Interviewer: A lone tryptophan sits among the leucines and phenylalanines of this site on a Fipvunavirus pyrophosphatase.

The target's sequence is: MEKIKNIAEYQQLASRTCVDLQTDEKNQNHMWLGITTEVGEILDVCKKNLAYSKPVDVVNIGEEISDKMWYIANKANLEGLILLDDITEVDKTLWLNLCSVYDDFIKIPERTTDVKVDFTIQFYKDFFGNLDMMNTFNLLTVTKFLSDFWQFDFYQLLTNNINKLQVRYPDSFTNEAALNRNLEAERVELEK

The starting 63-residue minibinder is: MILKVKLDDGTELEIELSEEASKVFIKQAKIEGFDDPEDFALHSGEQGLKFSKSFKKFLKKFN

This is the structural model for those sequences.
Amino acid sequence: MEKIKNIAEYQQLASRTCVDLQTDEKNQNHMWLGITTEVGEILDVCKKNLAYSKPVDVVNIGEEISDKMWYIANKANLEGLILLDDITEVDKTLWLNLCSVYDDFIKIPERTTDVKVDFTIQFYKDFFGNLDMMNTFNLLTVTKFLSDFWQFDFYQLLTNNINKLQVRYPDSFTNEAALNRNLEAERVELEK
Amino acid sequence: MILKVKLDDGTELEIELSEEASKVFIKQAKIEGFDDPEDFALHSGEQGLKFSKSFKKFLKKFN
Repeated sequence: MEKIKNIAEYQQLASRTCVDLQTDEKNQNHMWLGITTEVGEILDVCKKNLAYSKPVDVVNIGEEISDKMWYIANKANLEGLILLDDITEVDKTLWLNLCSVYDDFIKIPERTTDVKVDFTIQFYKDFFGNLDMMNTFNLLTVTKFLSDFWQFDFYQLLTNNINKLQVRYPDSFTNEAALNRNLEAERVELEK
Repeated sequence: MILKVKLDDGTELEIELSEEASKVFIKQAKIEGFDDPEDFALHSGEQGLKFSKSFKKFLKKFN
């Protein structure tokens, strides 16, 4: 598919594969759980690198970031919010850029894998203490910030996520397709 | 709209939002329990000061 141009476009595309658990409470819990578990998947990659010397699978980090974005997008859908790109700049101004945190960050020209892992660990130490206090725009902003720190093309990550899900669910979401994935074909999309 | 925010450290911000972004920002504010979007913006800025203080300390390890 053509590369995604803005977050609202991604948000609309991400809704195609979202299951309805039949109550607002269950749907809201599903998104919160998914956001939280994807943080756990990101940290698991970091843990395996730190503790077991496993080389970092950068494609997998990008996948987990975009999987988290899928849950954030569908959380916004449940809330009737549109994720406008402009809002991430406002939210960054209010709490990331005010003290030059983001600008100081992106000026670090060499971000080795070790630096990225150390950053991700510290970022989520701070983040976990505040996860249940973050609104949907905060979750979007911090996720894009992490993506920028890892020097991903954020919109390419979102595009790869939609293409991966098209491989997994060519028609619509089904429990069978969720359990019988073609992992090799999905990874080909994630590597683009 | 124009949001005018004065943070606890004395910092003053003016943030201009497009008409479309204003509607979305007001809706997010109401979801979070704020009828006045400037109160929501103040809350967000104060949370950001907490994060930026801790994060600036961490960033010094790389400089």

What kind of evidence do we have?

Designer: All the structures and outcomes are computed predictions, untested by experiment. Each design is compared with the best so far, the reference. Mutations are always in the binder, and every residue numbered above 63 is the target's.

Interviewer: What does arginine in place of Val24 do?

Designer: Predicted affinity decreases sharply. Val24, on the first helix, nestles against the target's Ile82, Leu84 and Phe137. Arginine yields no reliable binding arrangement, probably because a long, charged side chain suits this greasy patch poorly.

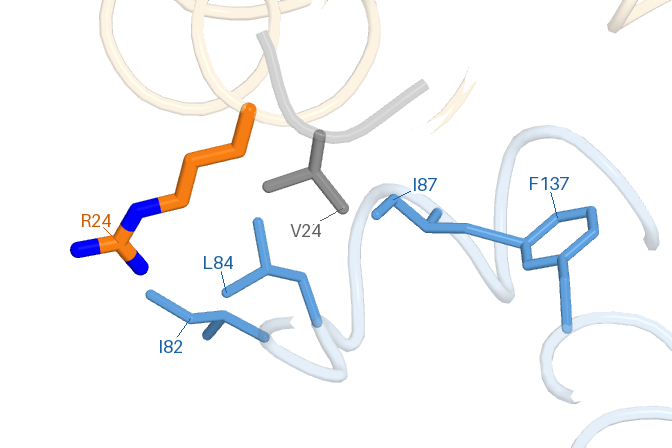
Arginine (orange) in place of Val24 (gray), with target residues Ile82, Leu84, Ile87 and Phe137 in blue. Each close-up shows one of several predicted models, with close polar atoms joined by dashes; only those that persist from model to model count as bonds in the text.

Interviewer: And phenylalanine in place of Gln47, with glycine in place of Phe58?

Designer: The ranking hardly moves, so neither stays. On the second helix, Phe47 gains contact with the target's Trp95 and Met134, while Gly58 gives up Phe119 and Gln122. Gain and loss may cancel.

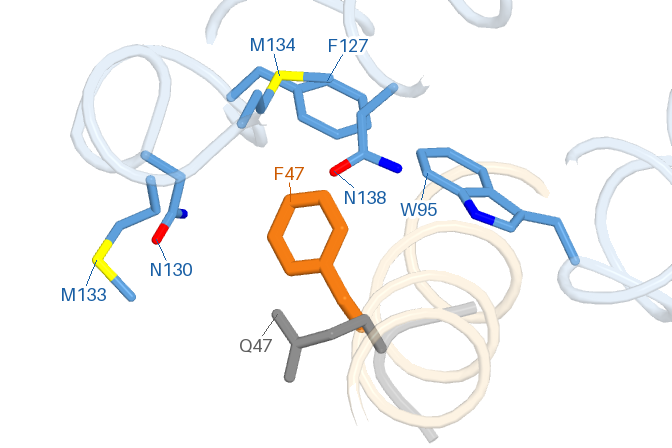
Phenylalanine in place of Gln47, with target Trp95, Met133 and Met134.

Interviewer: Methionine in place of Ile15?

Designer: Predicted affinity is essentially unchanged, and isoleucine remains. From the second strand, both side chains reach the target's Val90, Thr93 and Leu94, so either hydrophobic shape seems adequate.

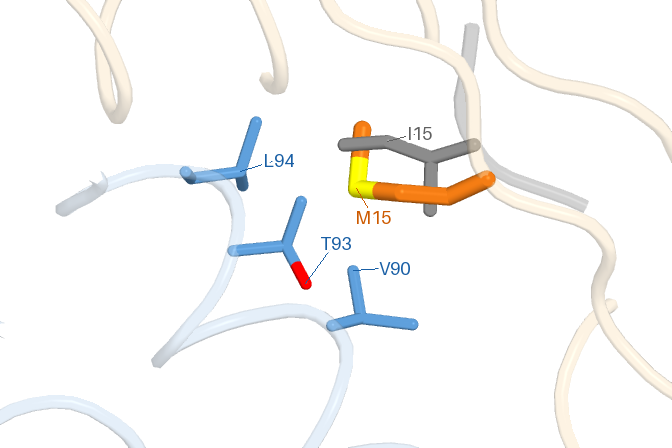
Methionine in place of Ile15, with target Val90, Thr93 and Leu94.

Interviewer: What about methionine in place of Glu20?

Designer: That design ranks lower. Both residues lie against the target's Leu84 from the first helix, and new hydrogen bonds appear elsewhere, so the contacts don't explain the drop.

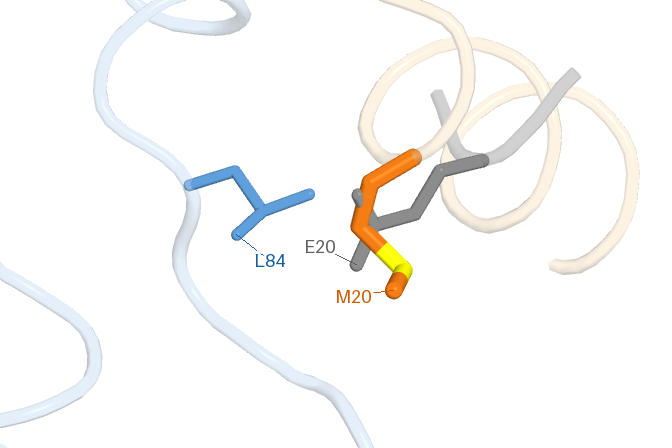
Methionine in place of Glu20, beside target Leu84.

Interviewer: Aspartate in place of Glu32?

Designer: It is predicted to boost binding, and this becomes the reference. Glutamate only rests against Asn135 in a target loop, whereas aspartate also hydrogen-bonds to it. The binder's Gln28 gains a bond to the backbone of Phe137 too. The shorter side chain probably positions the same charge better.

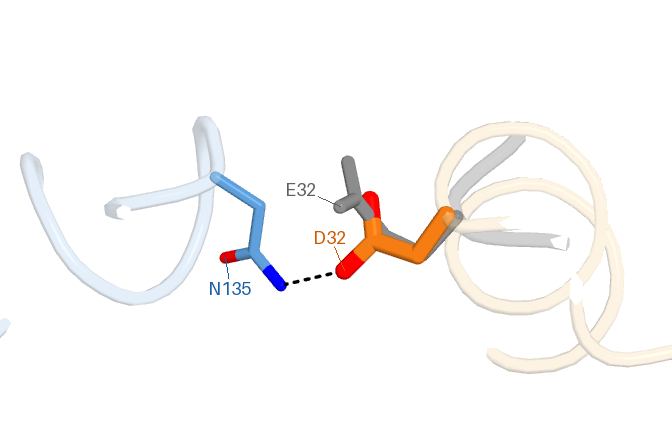
Aspartate in place of Glu32, beside target Asn135.

Interviewer: How does valine in place of Gln47 fare?

Designer: Predicted affinity decreases. Glutamine merely grazes the target's Met133, while valine sits against Met133 and Met134. However, the binder's Gln28 loses its backbone bond, and Phe25 and Ala41 leave Leu94. The local gain may unsettle the wider fit.

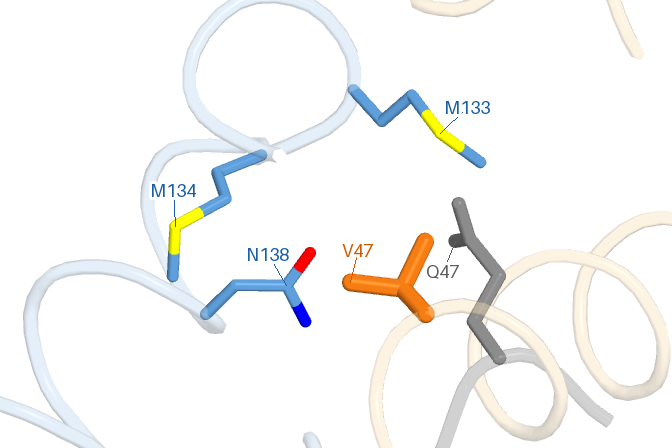
Valine in place of Gln47, with target Met133, Met134 and Asn138.

Interviewer: Proline in place of Phe55?

Designer: It ranks far lower. Phe55 lies among the target's Val101, Phe119, Gln122, Phe123 and Phe145, and with proline the binder cannot be placed confidently. Proline removes the aromatic ring and probably disrupts the second helix.

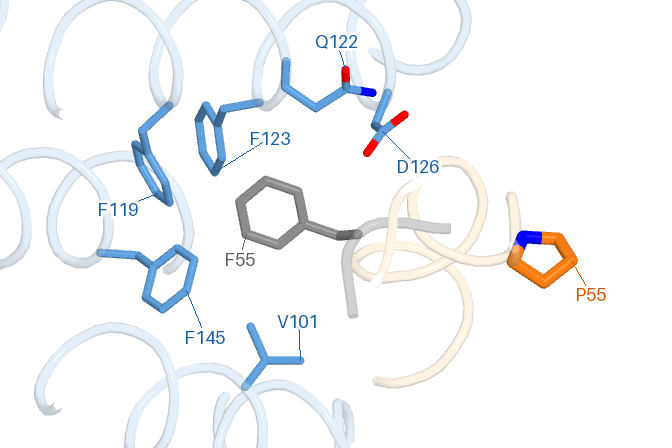
Proline in place of Phe55, overlaid on the earlier design's pose, with target Phe119, Phe123 and Phe145.

Interviewer: Suppose we combine arginine in place of Val24, arginine in place of Asp32 and leucine in place of Phe62?

Designer: Together they are predicted to diminish binding greatly. No dependable complex emerges to show what becomes of Asp32's bond to Asn135, or Phe62's contacts with Ile108 and Val115. Arg24 has this effect alone, so the other mutations cannot be judged.

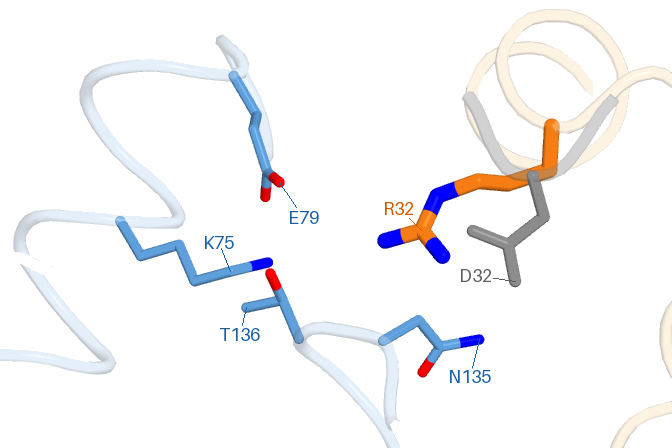
Arginine in place of Asp32, overlaid on the earlier design's pose, with target Lys75, Glu79 and Asn135.

Interviewer: Isoleucine in place of Leu59?

Designer: It ranks about level, and leucine stays. This second-helix position keeps the target's Phe105 and trades Val101 and Phe119 for Asp104 and Ile108, apparently an even exchange.

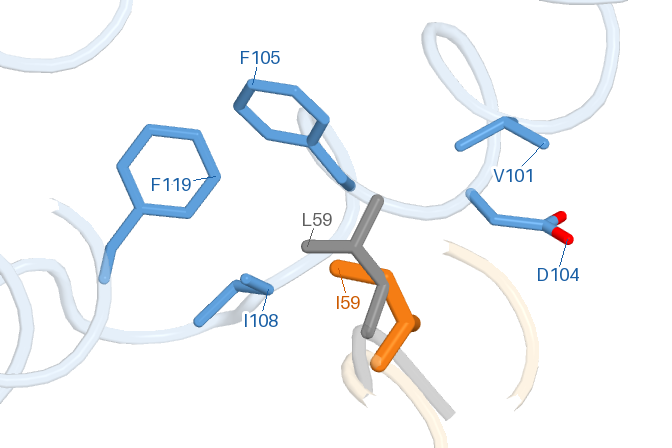
Isoleucine in place of Leu59, with target Val101, Asp104, Phe105, Ile108 and Phe119.

Interviewer: What about glutamine in place of Ala21, leucine in place of Gly45 and glutamine in place of Asn63?

Designer: Predicted affinity increases, and all three enter the reference. Ala21 only brushes the target's Asp86, whereas glutamine reaches from the first helix to hydrogen-bond with it. Position 45 still scarcely meets Leu94, and position 63 has no lasting contact. The new bond is a plausible cause, but no design isolates it.

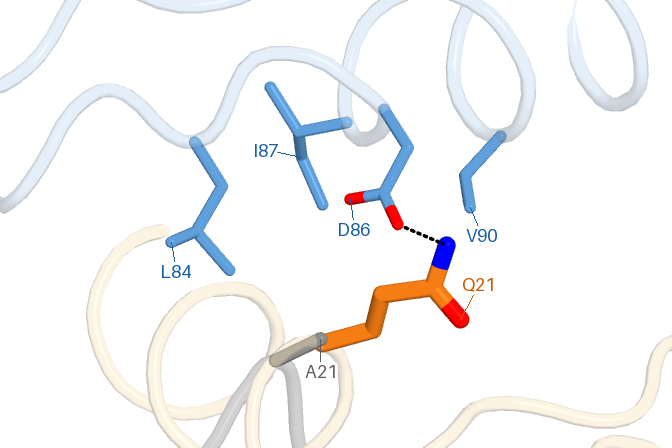
Glutamine in place of Ala21, with target Leu84, Asp86 and Ile87.

Interviewer: Then glycine in place of Leu45, with methionine in place of Phe58?

Designer: This pair ranks higher and is carried forward. Position 45 remains marginal to the interface. Met58 keeps the target's Phe119 and Gln122, leaves Phe105 and Asp118, and reaches Phe123, while the binder's Phe62 takes over the vacated contacts. A flexible methionine may let neighbouring rings settle, though either mutation could contribute.

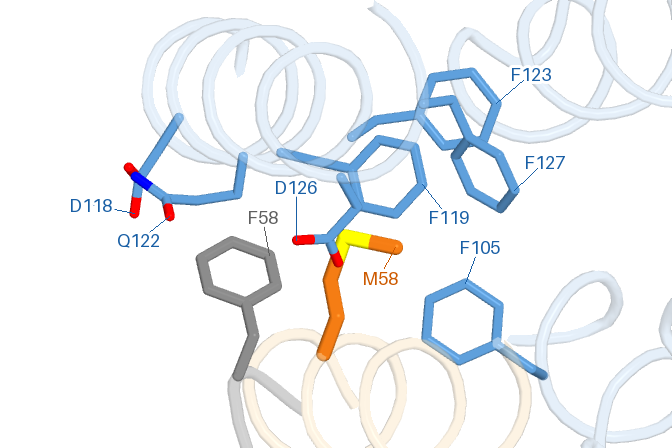
Methionine in place of Phe58, with target Phe119, Gln122 and Phe123.

Interviewer: Glutamate in place of Gln47?

Designer: Predicted affinity increases, giving a new reference. Like glutamine, glutamate only skims the target's Trp95 and Met133, so its own contacts offer no explanation. Further along the helix, Phe51 and Phe55 gain the target's Phe128, and Ser54 gains Phe127, suggesting an indirect effect.

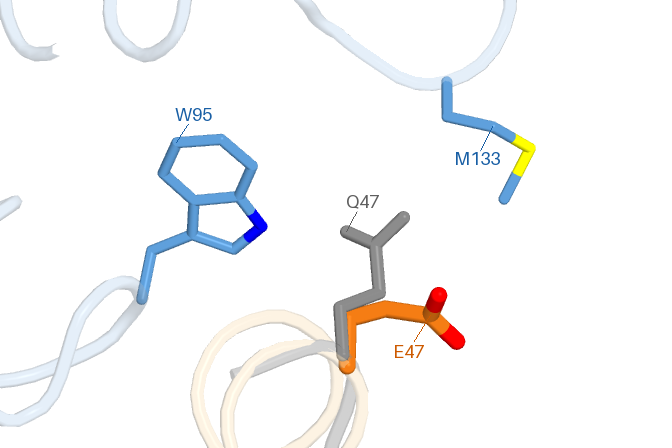
Glutamate in place of Gln47, with target Trp95 and Met133.

Interviewer: Tyrosine in place of Ser44, plus lysine in place of Gln63?

Designer: That design ranks much lower. Serine rests on the target's Leu94, and tyrosine adds hydrogen bonds to Asp91, Asn135 and Asn138. But the binder's Phe51 loses Leu96 and Phe128, Ser54 loses Phe127, and position 63 loses Ile108. The bulky ring may prop the helix away, though lysine could share the blame.

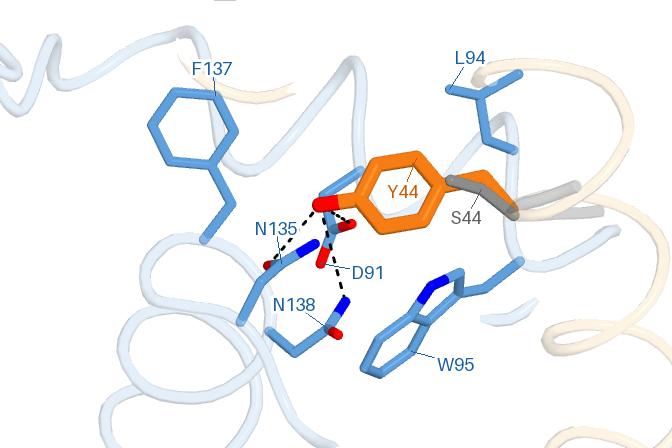
Tyrosine in place of Ser44, with target Asp91, Leu94, Asn135 and Asn138.

Interviewer: What happens with lysine in place of Gln28?

Designer: Predicted affinity decreases steeply. Lysine still lies against the target's Leu81, Asn135 and Phe137, but lacks glutamine's hydrogen bond to the Phe137 backbone. The binder's Val24 also slips off Ile82 and Ile87.

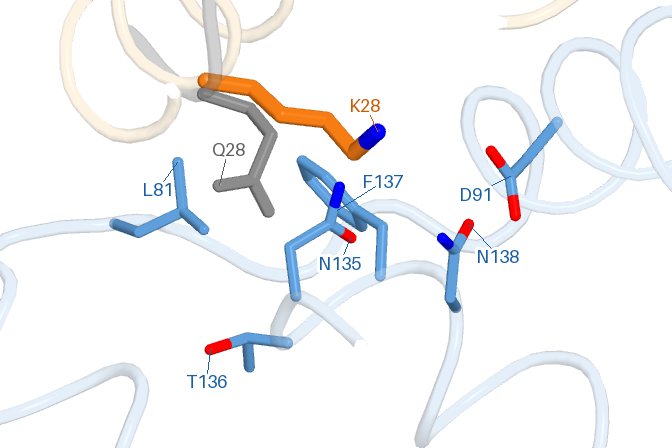
Lysine in place of Gln28, with target Leu81, Asn135 and Phe137.

Interviewer: And isoleucine in place of Gln28?

Designer: It too ranks far lower. Isoleucine keeps the same neighbours without the hydrogen bond, and Val24 again loses Ile82. Since charged and hydrophobic replacements both suffer, glutamine's amide is probably what matters.

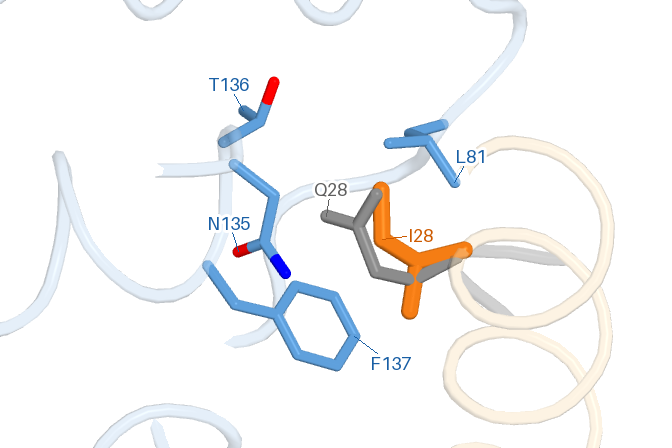
Isoleucine in place of Gln28, with target Leu81, Asn135 and Phe137.

Interviewer: How about valine in place of Gln21, lysine in place of His43 and phenylalanine in place of Met58?

Designer: The combination is predicted to diminish binding severely. Valine cannot keep glutamine's bond to the backbone of the target's Asp86. Phe58 gains Phe105 but loses Phe123 and Phe127, and position 43 has no stable contact either way. The individual effects cannot be separated.

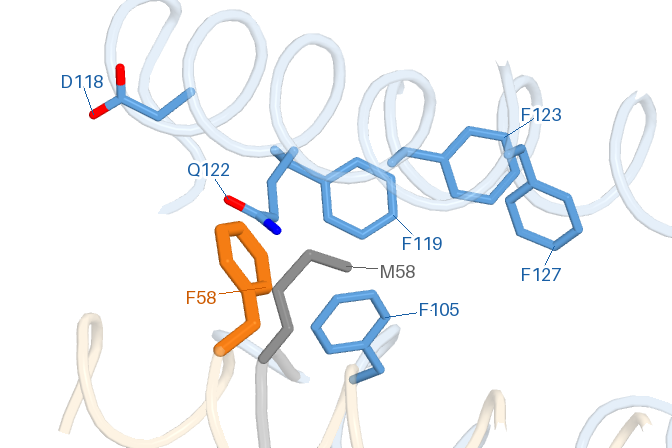
Phenylalanine in place of Met58, with target Phe105, Phe119, Phe123 and Phe127.

Interviewer: And phenylalanine in place of Met58, with leucine in place of Phe62?

Designer: There is a large decrease in predicted affinity. Position 58 again loses Phe123 and Phe127. Phe62 covers the target's Phe105, Val115, Asp118 and Phe119, with its backbone bonded to Arg111, whereas leucine just grazes Ile108. Both mutations plausibly loosen this end of the helix.

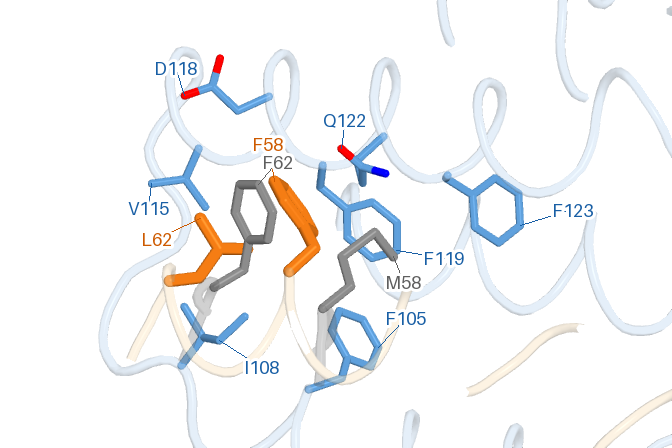
Phenylalanine in place of Met58 and leucine in place of Phe62, with target Phe105, Val115, Phe119 and Phe123.

Interviewer: Which design ranks highest overall?

Designer: The one carrying Gln21, Asp32, Glu47, Met58 and Gln63, with Gly45 restored. It ranks far above the start, and its interface is predicted with confidence.

Its sequence is: MILKVKLDDGTELEIELSEEQSKVFIKQAKIDGFDDPEDFALHSGEEGLKFSKSFKKMLKKFQ

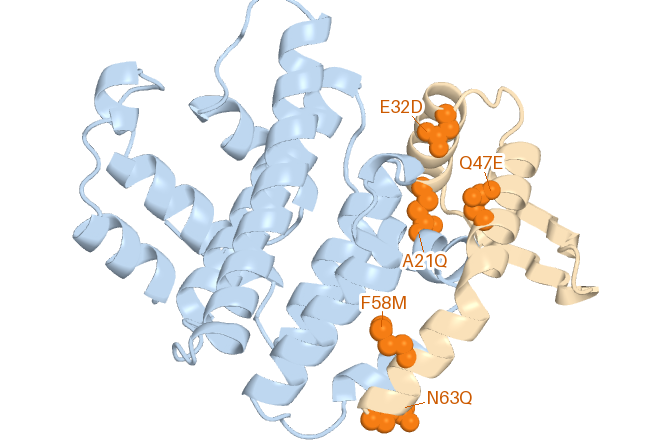
The final complex, with the target pale blue, the binder pale orange and side chains that differ from the start as orange spheres.

Interviewer: So what does this target want from a binder?

Designer: The predictions favor a broad hydrophobic face with well-placed hydrogen bonds. On the binder's first helix, that means compact, nonpolar Val24, the amide of Gln28 for the Phe137 backbone, short Asp32 for Asn135, and possibly Gln21 for Asp86. The second strand accepts isoleucine or methionine at position 15.

On the second helix, they favor aromatic Phe51, Phe55 and Phe62, probably with flexible Met58, against the target's phenylalanine-rich surface, and glutamate at peripheral position 47. They disfavor arginine at 24, lysine or isoleucine at 28, proline at 55 and perhaps bulk at 44, and less strongly methionine at 20 or valine at 47. Extra local contacts seem to offer little when they cost packing elsewhere.